The starting design is a 68-residue minibinder with three helices and two short strands, set against a DUF6913 domain-containing protein from Flavobacterium. All structures and binding outcomes here are computed predictions, and none has been measured experimentally.

Target: MFLDYIKEFFVKKSLKNNLNNVKNEVFTSNIQTIGLVVDESKFRDSKALIKELVSYGITPEKIKNIAYRRKFKKKKTYSKPTFGKKNINWKGELTEPFLKEFIETEFDLLISYYDVENIALMMVTSKSKARFKVGFSSVNTRLNRWMFNTAMEEYKLFVSELFKYLKSIK

Starting design: NPPPELFLTPEAAEDMLEVLVRMAREAGKDATLEQARATAADPRSKRELERILRENGLPIVFLSEADQ

In silico complex, binder last:
Amino acid sequence: MFLDYIKEFFVKKSLKNNLNNVKNEVFTSNIQTIGLVVDESKFRDSKALIKELVSYGITPEKIKNIAYRRKFKKKKTYSKPTFGKKNINWKGELTEPFLKEFIETEFDLLISYYDVENIALMMVTSKSKARFKVGFSSVNTRLNRWMFNTAMEEYKLFVSELFKYLKSIK
Amino acid sequence: NPPPELFLTPEAAEDMLEVLVRMAREAGKDATLEQARATAADPRSKRELERILRENGLPIVFLSEADQ
């Protein structure tokens, strides 16, 4: 019975119209603030990922981006808050003030942009107070609510699929 | 390349089930959230729901507790 209802929805939709390009629509949902944690050891272009989010209607100033680097050096100057494995202690605690501030922020959406399990990255995702968490299906499925199986280099596809589903939820 | 899939935890499935109920109601059907939950709870009907959605551009996988 319910399955027949869903089948009928798609039959009626197919008969009525062709699908429109969703990317060109202004996104006016209840998602305003985004936390973005990126494994920059594997994905070099956080700027392009942020630009893609902005193209869906997110205000750039509402995106807080932090980066993980496998070869993090405490004395090096980075263009954004950056951490490595040295920023988690033997008890699994995050040691840097910016990490503590990030996880305490109740973002509307946390995007955990890493596709391999990494203790420091997973602690950030796990401890975050974000209201909604998305990431990759290759990471422990208890960390995120939604998970995609896109390749990390396919960031445009990740963002387009994310917003396709976000627009369906009110 | 296969289309990307969205994997939902059991906790996240509720929001998507509400979307599916709204879709059914848009088609003029008297759908309820209880019906949607029953469909997702039964392995056979869940697999069929996933198939219908996939064939229509919504490749969603509803994870079970056993999958975690």

The binder's helices gather around the target's N-terminal helix, covering its Phe2, Leu3, Ile6 and Phe10. Binder residues 5 to 9 run alongside a target strand, making backbone hydrogen bonds to target Arg145, Met147 and Asn149. Each trial mutates the baseline, the best design so far, and its mutations carry forward only if predicted binding improves.

In trial 1, T9S and L58M are predicted to boost binding and enter the baseline. Binder Ser9 keeps threonine's contacts with target Arg145 and adds a hydrogen bond to its backbone, while binder Asp15 gains a salt bridge to that arginine. Binder Met58, like leucine, lies against target Phe10 and Tyr165. The added polar contacts may explain the gain.

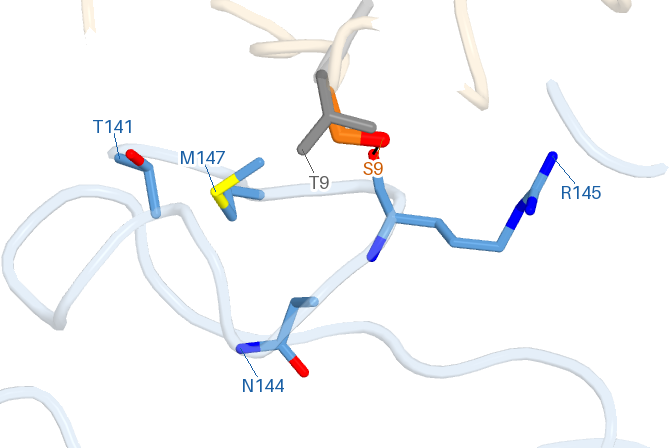
T9S is shown with the old side chain in gray, the new one in orange, and target residues including Arg145 and Met147 in blue. These views use one predicted model apiece and draw its polar contacts as dashes; the text counts only contacts that most of the models share.

Trial 2, F7Y with E48K, leaves predicted binding about the same. Binder Tyr7 covers target Ser137, Met147 and Asn149 as phenylalanine does, and binder residue 48 touches target Leu3 with either charge.

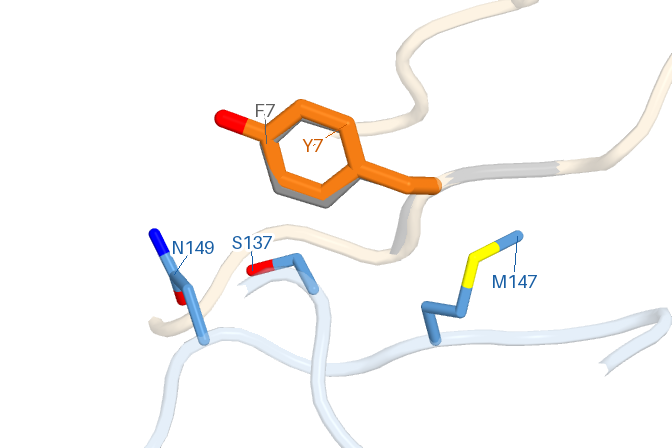
F7Y is shown with target Ser137, Met147 and Asn149.

L20Y and E50Q, in trial 3, are predicted to boost binding and are kept. Binder Leu20 touches target Phe2 and Ile6, whereas tyrosine here retains only Ile6, and binder Met16 now reaches target Ile169. Binder residue 50 has no consistent target contact in either form. These changes do not clearly explain the gain.

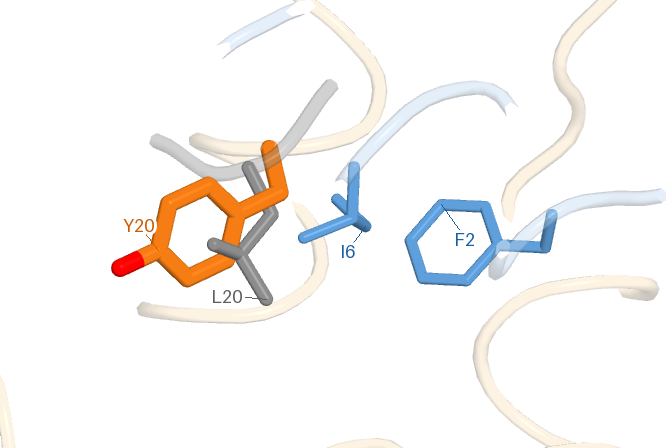
L20Y is shown with target Phe2 and Ile6.

Trial 4 introduces T39R and N56I, which are predicted to diminish binding. Binder Arg39 keeps target Phe2 but loses Leu3, while binder Ile56 adds target Lys7 to the existing Phe10 contact. A long, charged side chain may suit the nonpolar start of the target helix poorly.

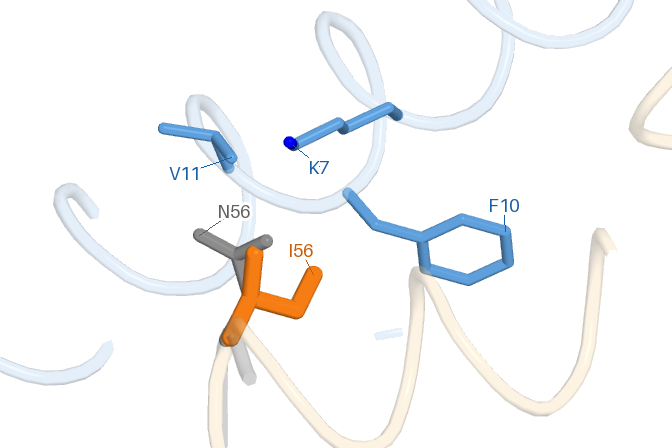
N56I is shown with target Lys7, Phe10 and Val11.

In trial 5, E5Q and L6P are predicted to diminish binding sharply, and the binder cannot be placed reliably. In the baseline, binder Glu5 hydrogen-bonds to target Asn149, and binder Leu6 nestles among target Trp146, Phe148 and Tyr165. Proline lacks an amide hydrogen and restricts the backbone, so it plausibly disrupts the strand pairing.

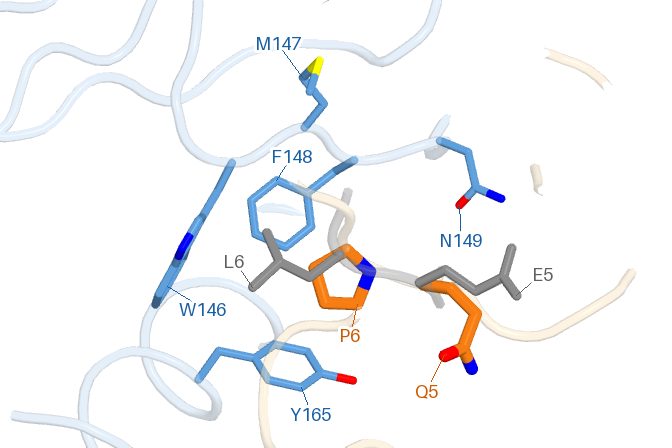
L6P and E5Q are shown with target Trp146, Phe148, Asn149 and Tyr165.

Trial 6 pairs Q35M with Q68R and is predicted to diminish binding. Binder Met35 rests on target Phe2 and Tyr5, which glutamine only grazes. Binder Arg68 loses glutamine's hydrogen bonds to target Thr141 and Arg142 and brings like charge near the latter. Either mutation could be responsible.

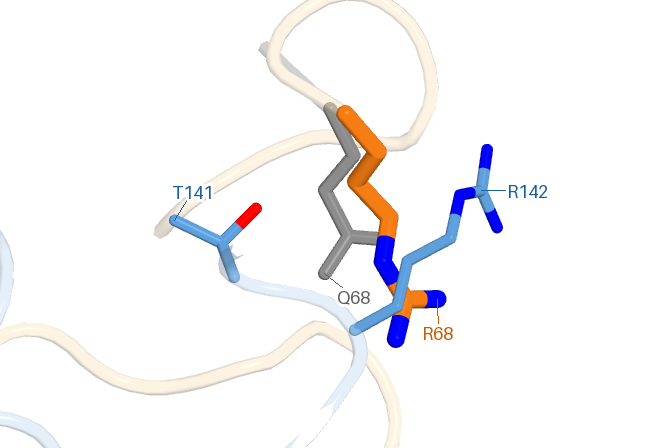
Q68R is shown with target Thr141 and Arg142.

With A12G and P59G, trial 7 is predicted to boost binding and becomes the baseline. Binder Gly12 largely gives up alanine's contact with target Arg145, which binder Glu11 now touches. Binder Gly59 forms a backbone hydrogen bond to target Tyr165, which proline only brushes. A freer loop may permit that bond, though neither mutation is tested alone.

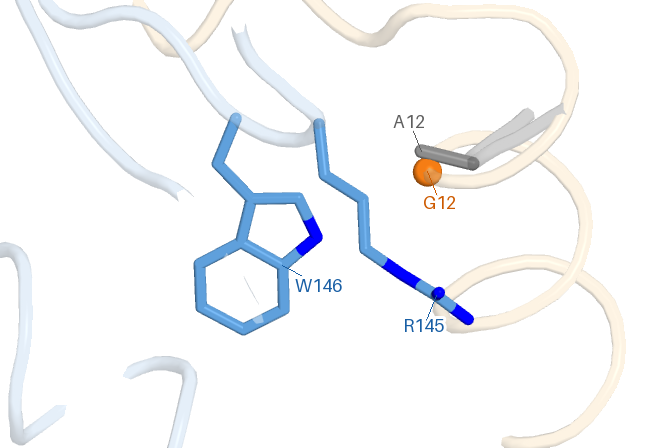
A12G is shown with target Arg145 and Trp146.

Trial 8 combines E48Q and Q68R, with little change in predicted binding. Binder Gln48 stays on target Leu3 but loses the salt bridge to target Lys7. Binder Arg68 again sits near target Arg142, but this time the hydrogen bond to target Thr141 survives. A new salt bridge from binder Glu65 to target Arg142 may offset the repulsion.

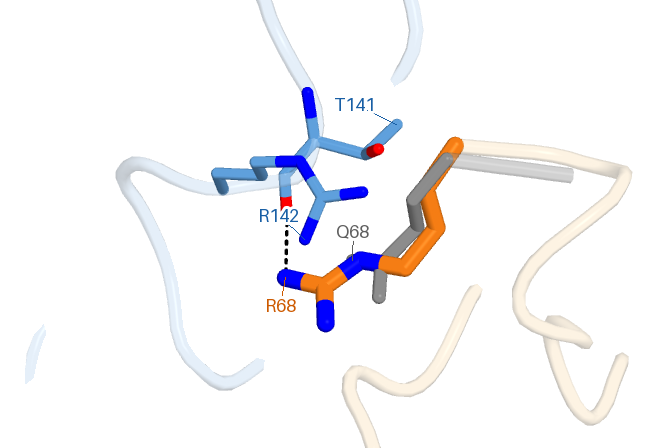
Q68R is shown beside target Thr141 and Arg142.

F7Y and A31Y, in trial 9, leave predicted binding essentially level. Binder Tyr7 keeps the strand pairing but loses contact with target Asn149. Binder Tyr31 retains target Phe2 and Tyr5 and hydrogen-bonds to the backbone of target Met1. Losses nearby, including the salt bridge from binder Lys29 to target Glu8, may cancel that addition.

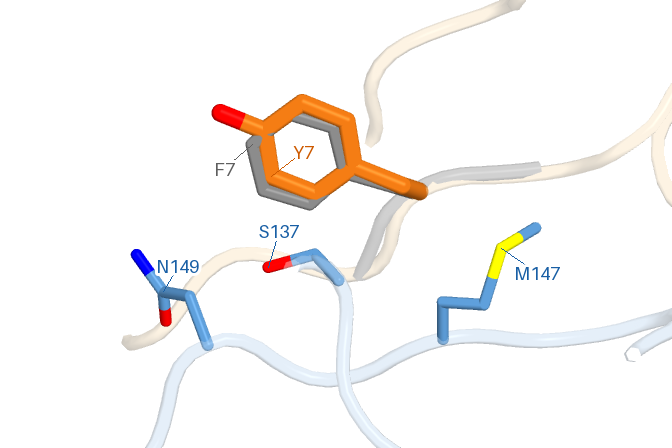
F7Y is shown beside target Ser137, Met147 and Asn149.

In trial 10, E11F and G59E are predicted to diminish binding greatly, leaving no dependable bound arrangement. Phenylalanine removes a negative charge beside target Arg145. Glutamate may disfavor the loop shape that lets binder Gly59 bond to target Tyr165, since glycine accepts backbone angles that strain other residues.

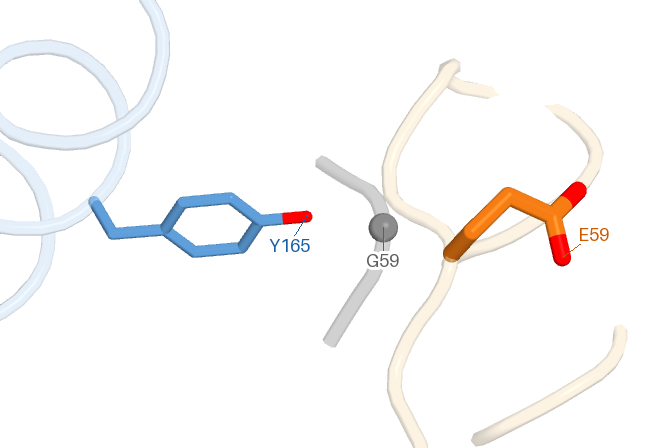
G59E is shown with target Tyr165.

Trial 11 makes the mutations E5I and L8K, predicted to diminish binding steeply, and the binder's position becomes uncertain. Isoleucine cannot reproduce the side-chain hydrogen bond from binder Glu5 to target Asn149. Lysine puts a charge where binder Leu8 meets the ring of target Trp146. Either could unsettle the strand.

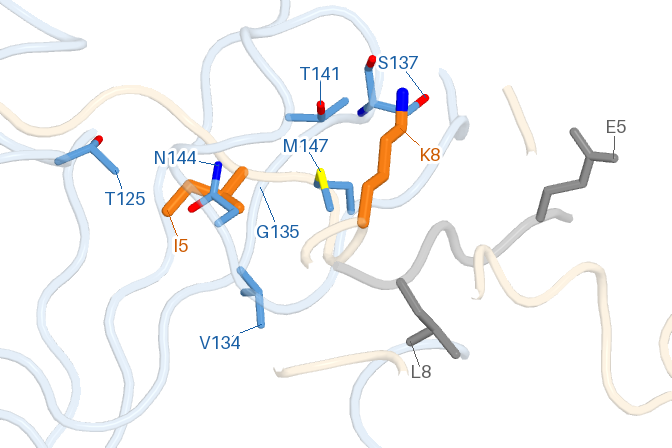
E5I and L8K are overlaid on the earlier design's pose, with target residues including Ser137, Thr141 and Met147.

L8D and M16K, in trial 12, are predicted to diminish binding severely, and no reliable complex emerges. In the baseline, binder Leu8 and Met16 lie against target Trp146 and Tyr165, respectively. Both trials that charge binder position 8 fare badly, suggesting that it needs a nonpolar side chain, although each includes another mutation.

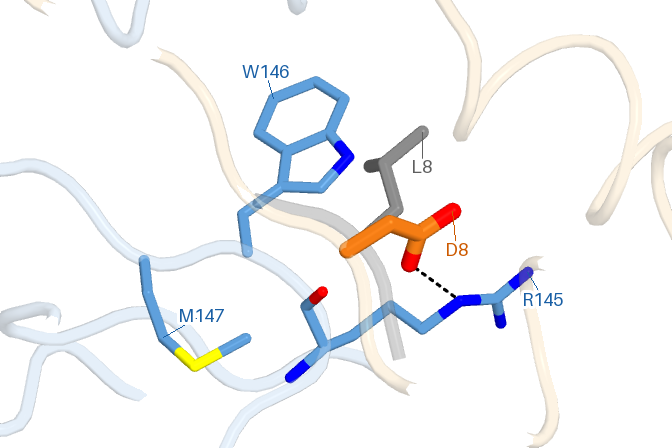
L8D is shown with target Arg145, Trp146 and Met147.

Trial 13, P4L with Y20H, is predicted to diminish binding. Binder Leu4 keeps proline's contacts with target Leu157 and Glu161 but loses Thr150, and neighboring binder Glu5 loses its side-chain hydrogen bond to target Asn149. Binder His20 touches target Phe2, as tyrosine does in this baseline. Disturbance at the approach to the strand is one possible cause.

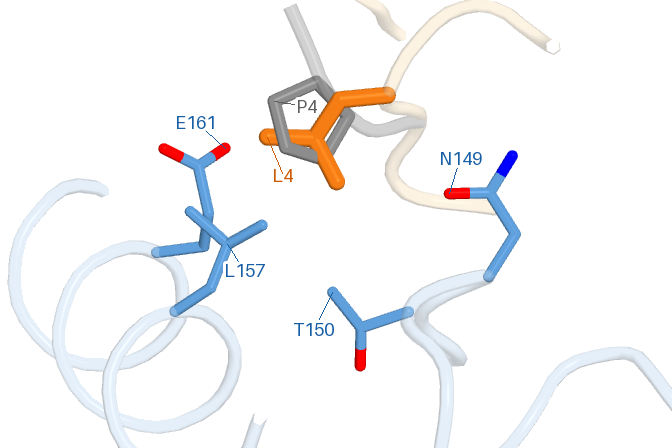
P4L is shown with target Asn149, Thr150, Leu157 and Glu161.

In trial 14, D15I and E48Q are predicted to diminish binding sharply. Binder Ile15 reaches target Phe132 and Ile169 but forfeits aspartate's salt bridge to target Arg145 and hydrogen bond to target Trp146. Binder Gln48 again loses the bridge to target Lys7. Because E48Q is tolerated in trial 8, D15I is the likelier cause, with nonpolar contact apparently a poor substitute for the carboxylate.

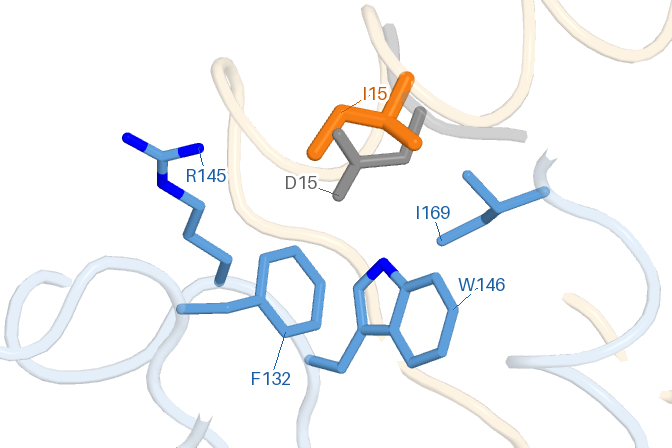
D15I is shown with target Phe132, Arg145, Trp146 and Ile169.

Trial 15 brings A31D and I52V, and predicted binding holds steady. Binder Asp31 keeps target Phe2 but loses Tyr5, while the smaller binder Val52 still reaches target Lys7. Both positions appear tolerant.

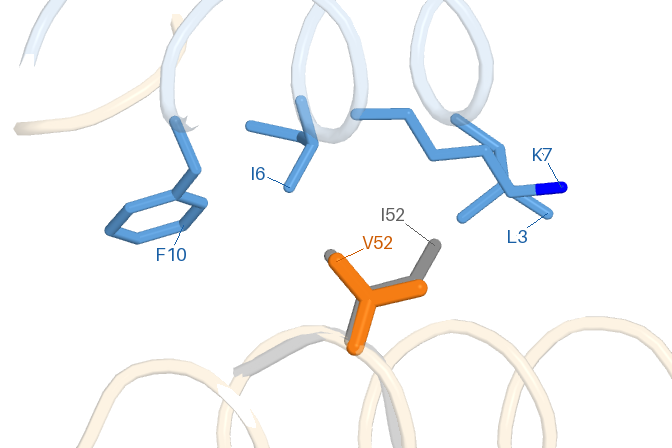
I52V is shown with target Leu3, Ile6, Lys7 and Phe10.

With M23R and A31L, trial 16 shows no clear shift in predicted binding. Binder Arg23 trades methionine's contacts with target Phe9 and Phe10 for hydrogen bonds to the backbone of target Ser168 and Lys170. Binder Leu31 adds target Met1 to alanine's partners. The gains and losses may balance.

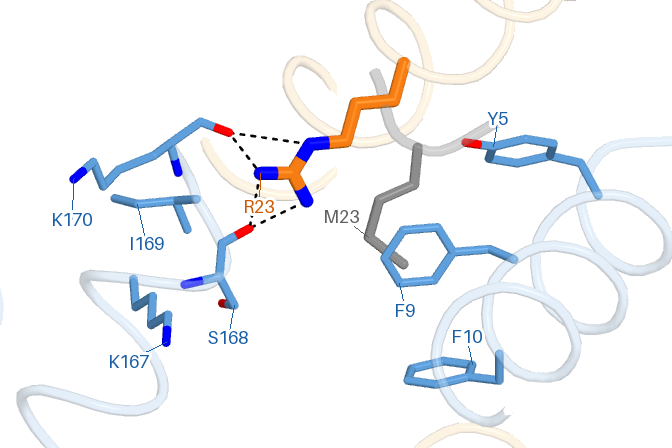
M23R is shown with target Phe9, Phe10, Ser168 and Lys170.

R22I and L49E, in trial 17, are predicted to diminish binding greatly. Binder Ile22 loses arginine's hydrogen bond to the backbone of target Ser168. Binder Glu49 keeps target Leu3 but loses Ile6. Placing a carboxylate against this nonpolar face probably carries a cost, though the lost hydrogen bond may also matter.

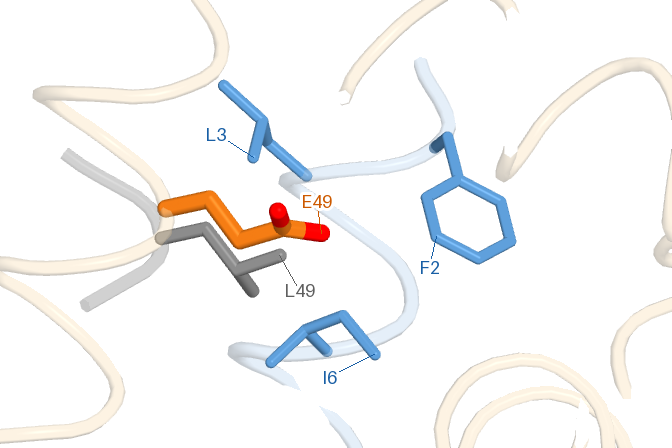
L49E is shown with target Phe2, Leu3 and Ile6.

In trial 18, K29Y and I52L leave predicted binding much as it is. Binder Tyr29 touches target Tyr5 and Glu8 without lysine's salt bridge, and binder Leu52 reaches target Ile6 as well as Lys7. The added packing may compensate for lost charge pairing.

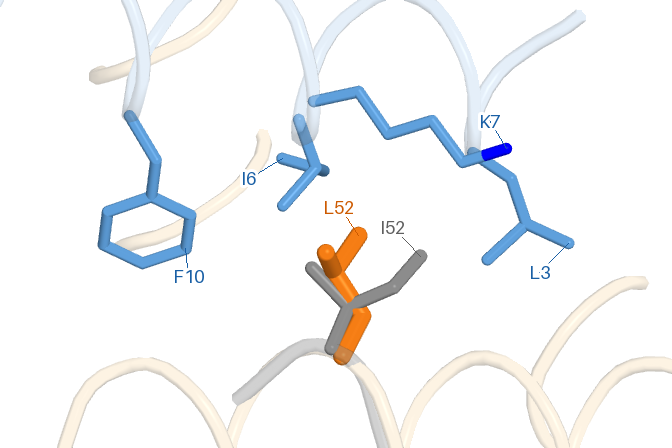
I52L is shown with target Leu3, Ile6, Lys7 and Phe10.

Trial 19, A31L with L63I, has little effect on predicted binding. Binder Leu31 again extends to target Met1, and binder Ile63 meets target Thr141 as leucine does. Extra bulk at binder position 31 shows no net benefit in any pairing tried.

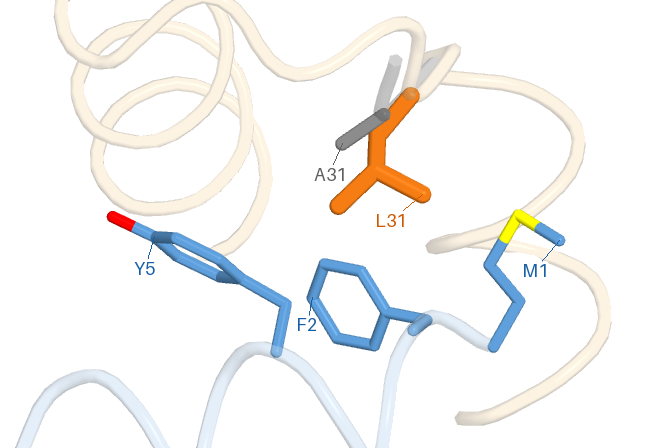
A31L is shown with target Met1, Phe2 and Tyr5.

The best design overall comes from trial 7 and carries T9S, A12G, L20Y, E50Q, L58M and P59G. Together these are predicted to boost binding greatly over the start, with a confidently modelled interface.

Final design: NPPPELFLSPEGAEDMLEVYVRMAREAGKDATLEQARATAADPRSKRELQRILRENGMGIVFLSEADQ

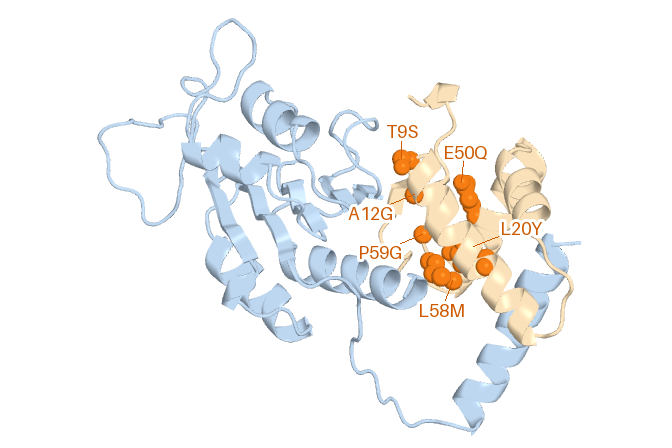
The final complex is shown with the target in pale blue, the binder in pale orange, and side chains that differ from the start as orange spheres.

The predictions favor a binder whose residues 5 to 9 pair with the target strand, with Pro4 leading in, a hydrogen-bonding side chain at 5, nonpolar ones at 6 and 8, and an aromatic ring retained at 7. They also favor a carboxylate at binder position 15 for target Arg145 and Trp146, and nonpolar side chains at binder positions 16, 49 and 58 for target Tyr165 and the N-terminal helix. Binder Ser9, Tyr20 and the flexible Gly59 belong to favored pairs, though their separate contributions are unknown.

Binder positions 23, 29, 31, 48 and 52 appear more permissive. As far as paired mutations can show, the changes to avoid are proline in the binder's first strand, charge at its positions 8, 16 or 49, and nonpolar replacements for its Glu5, Glu11, Asp15 or Arg22.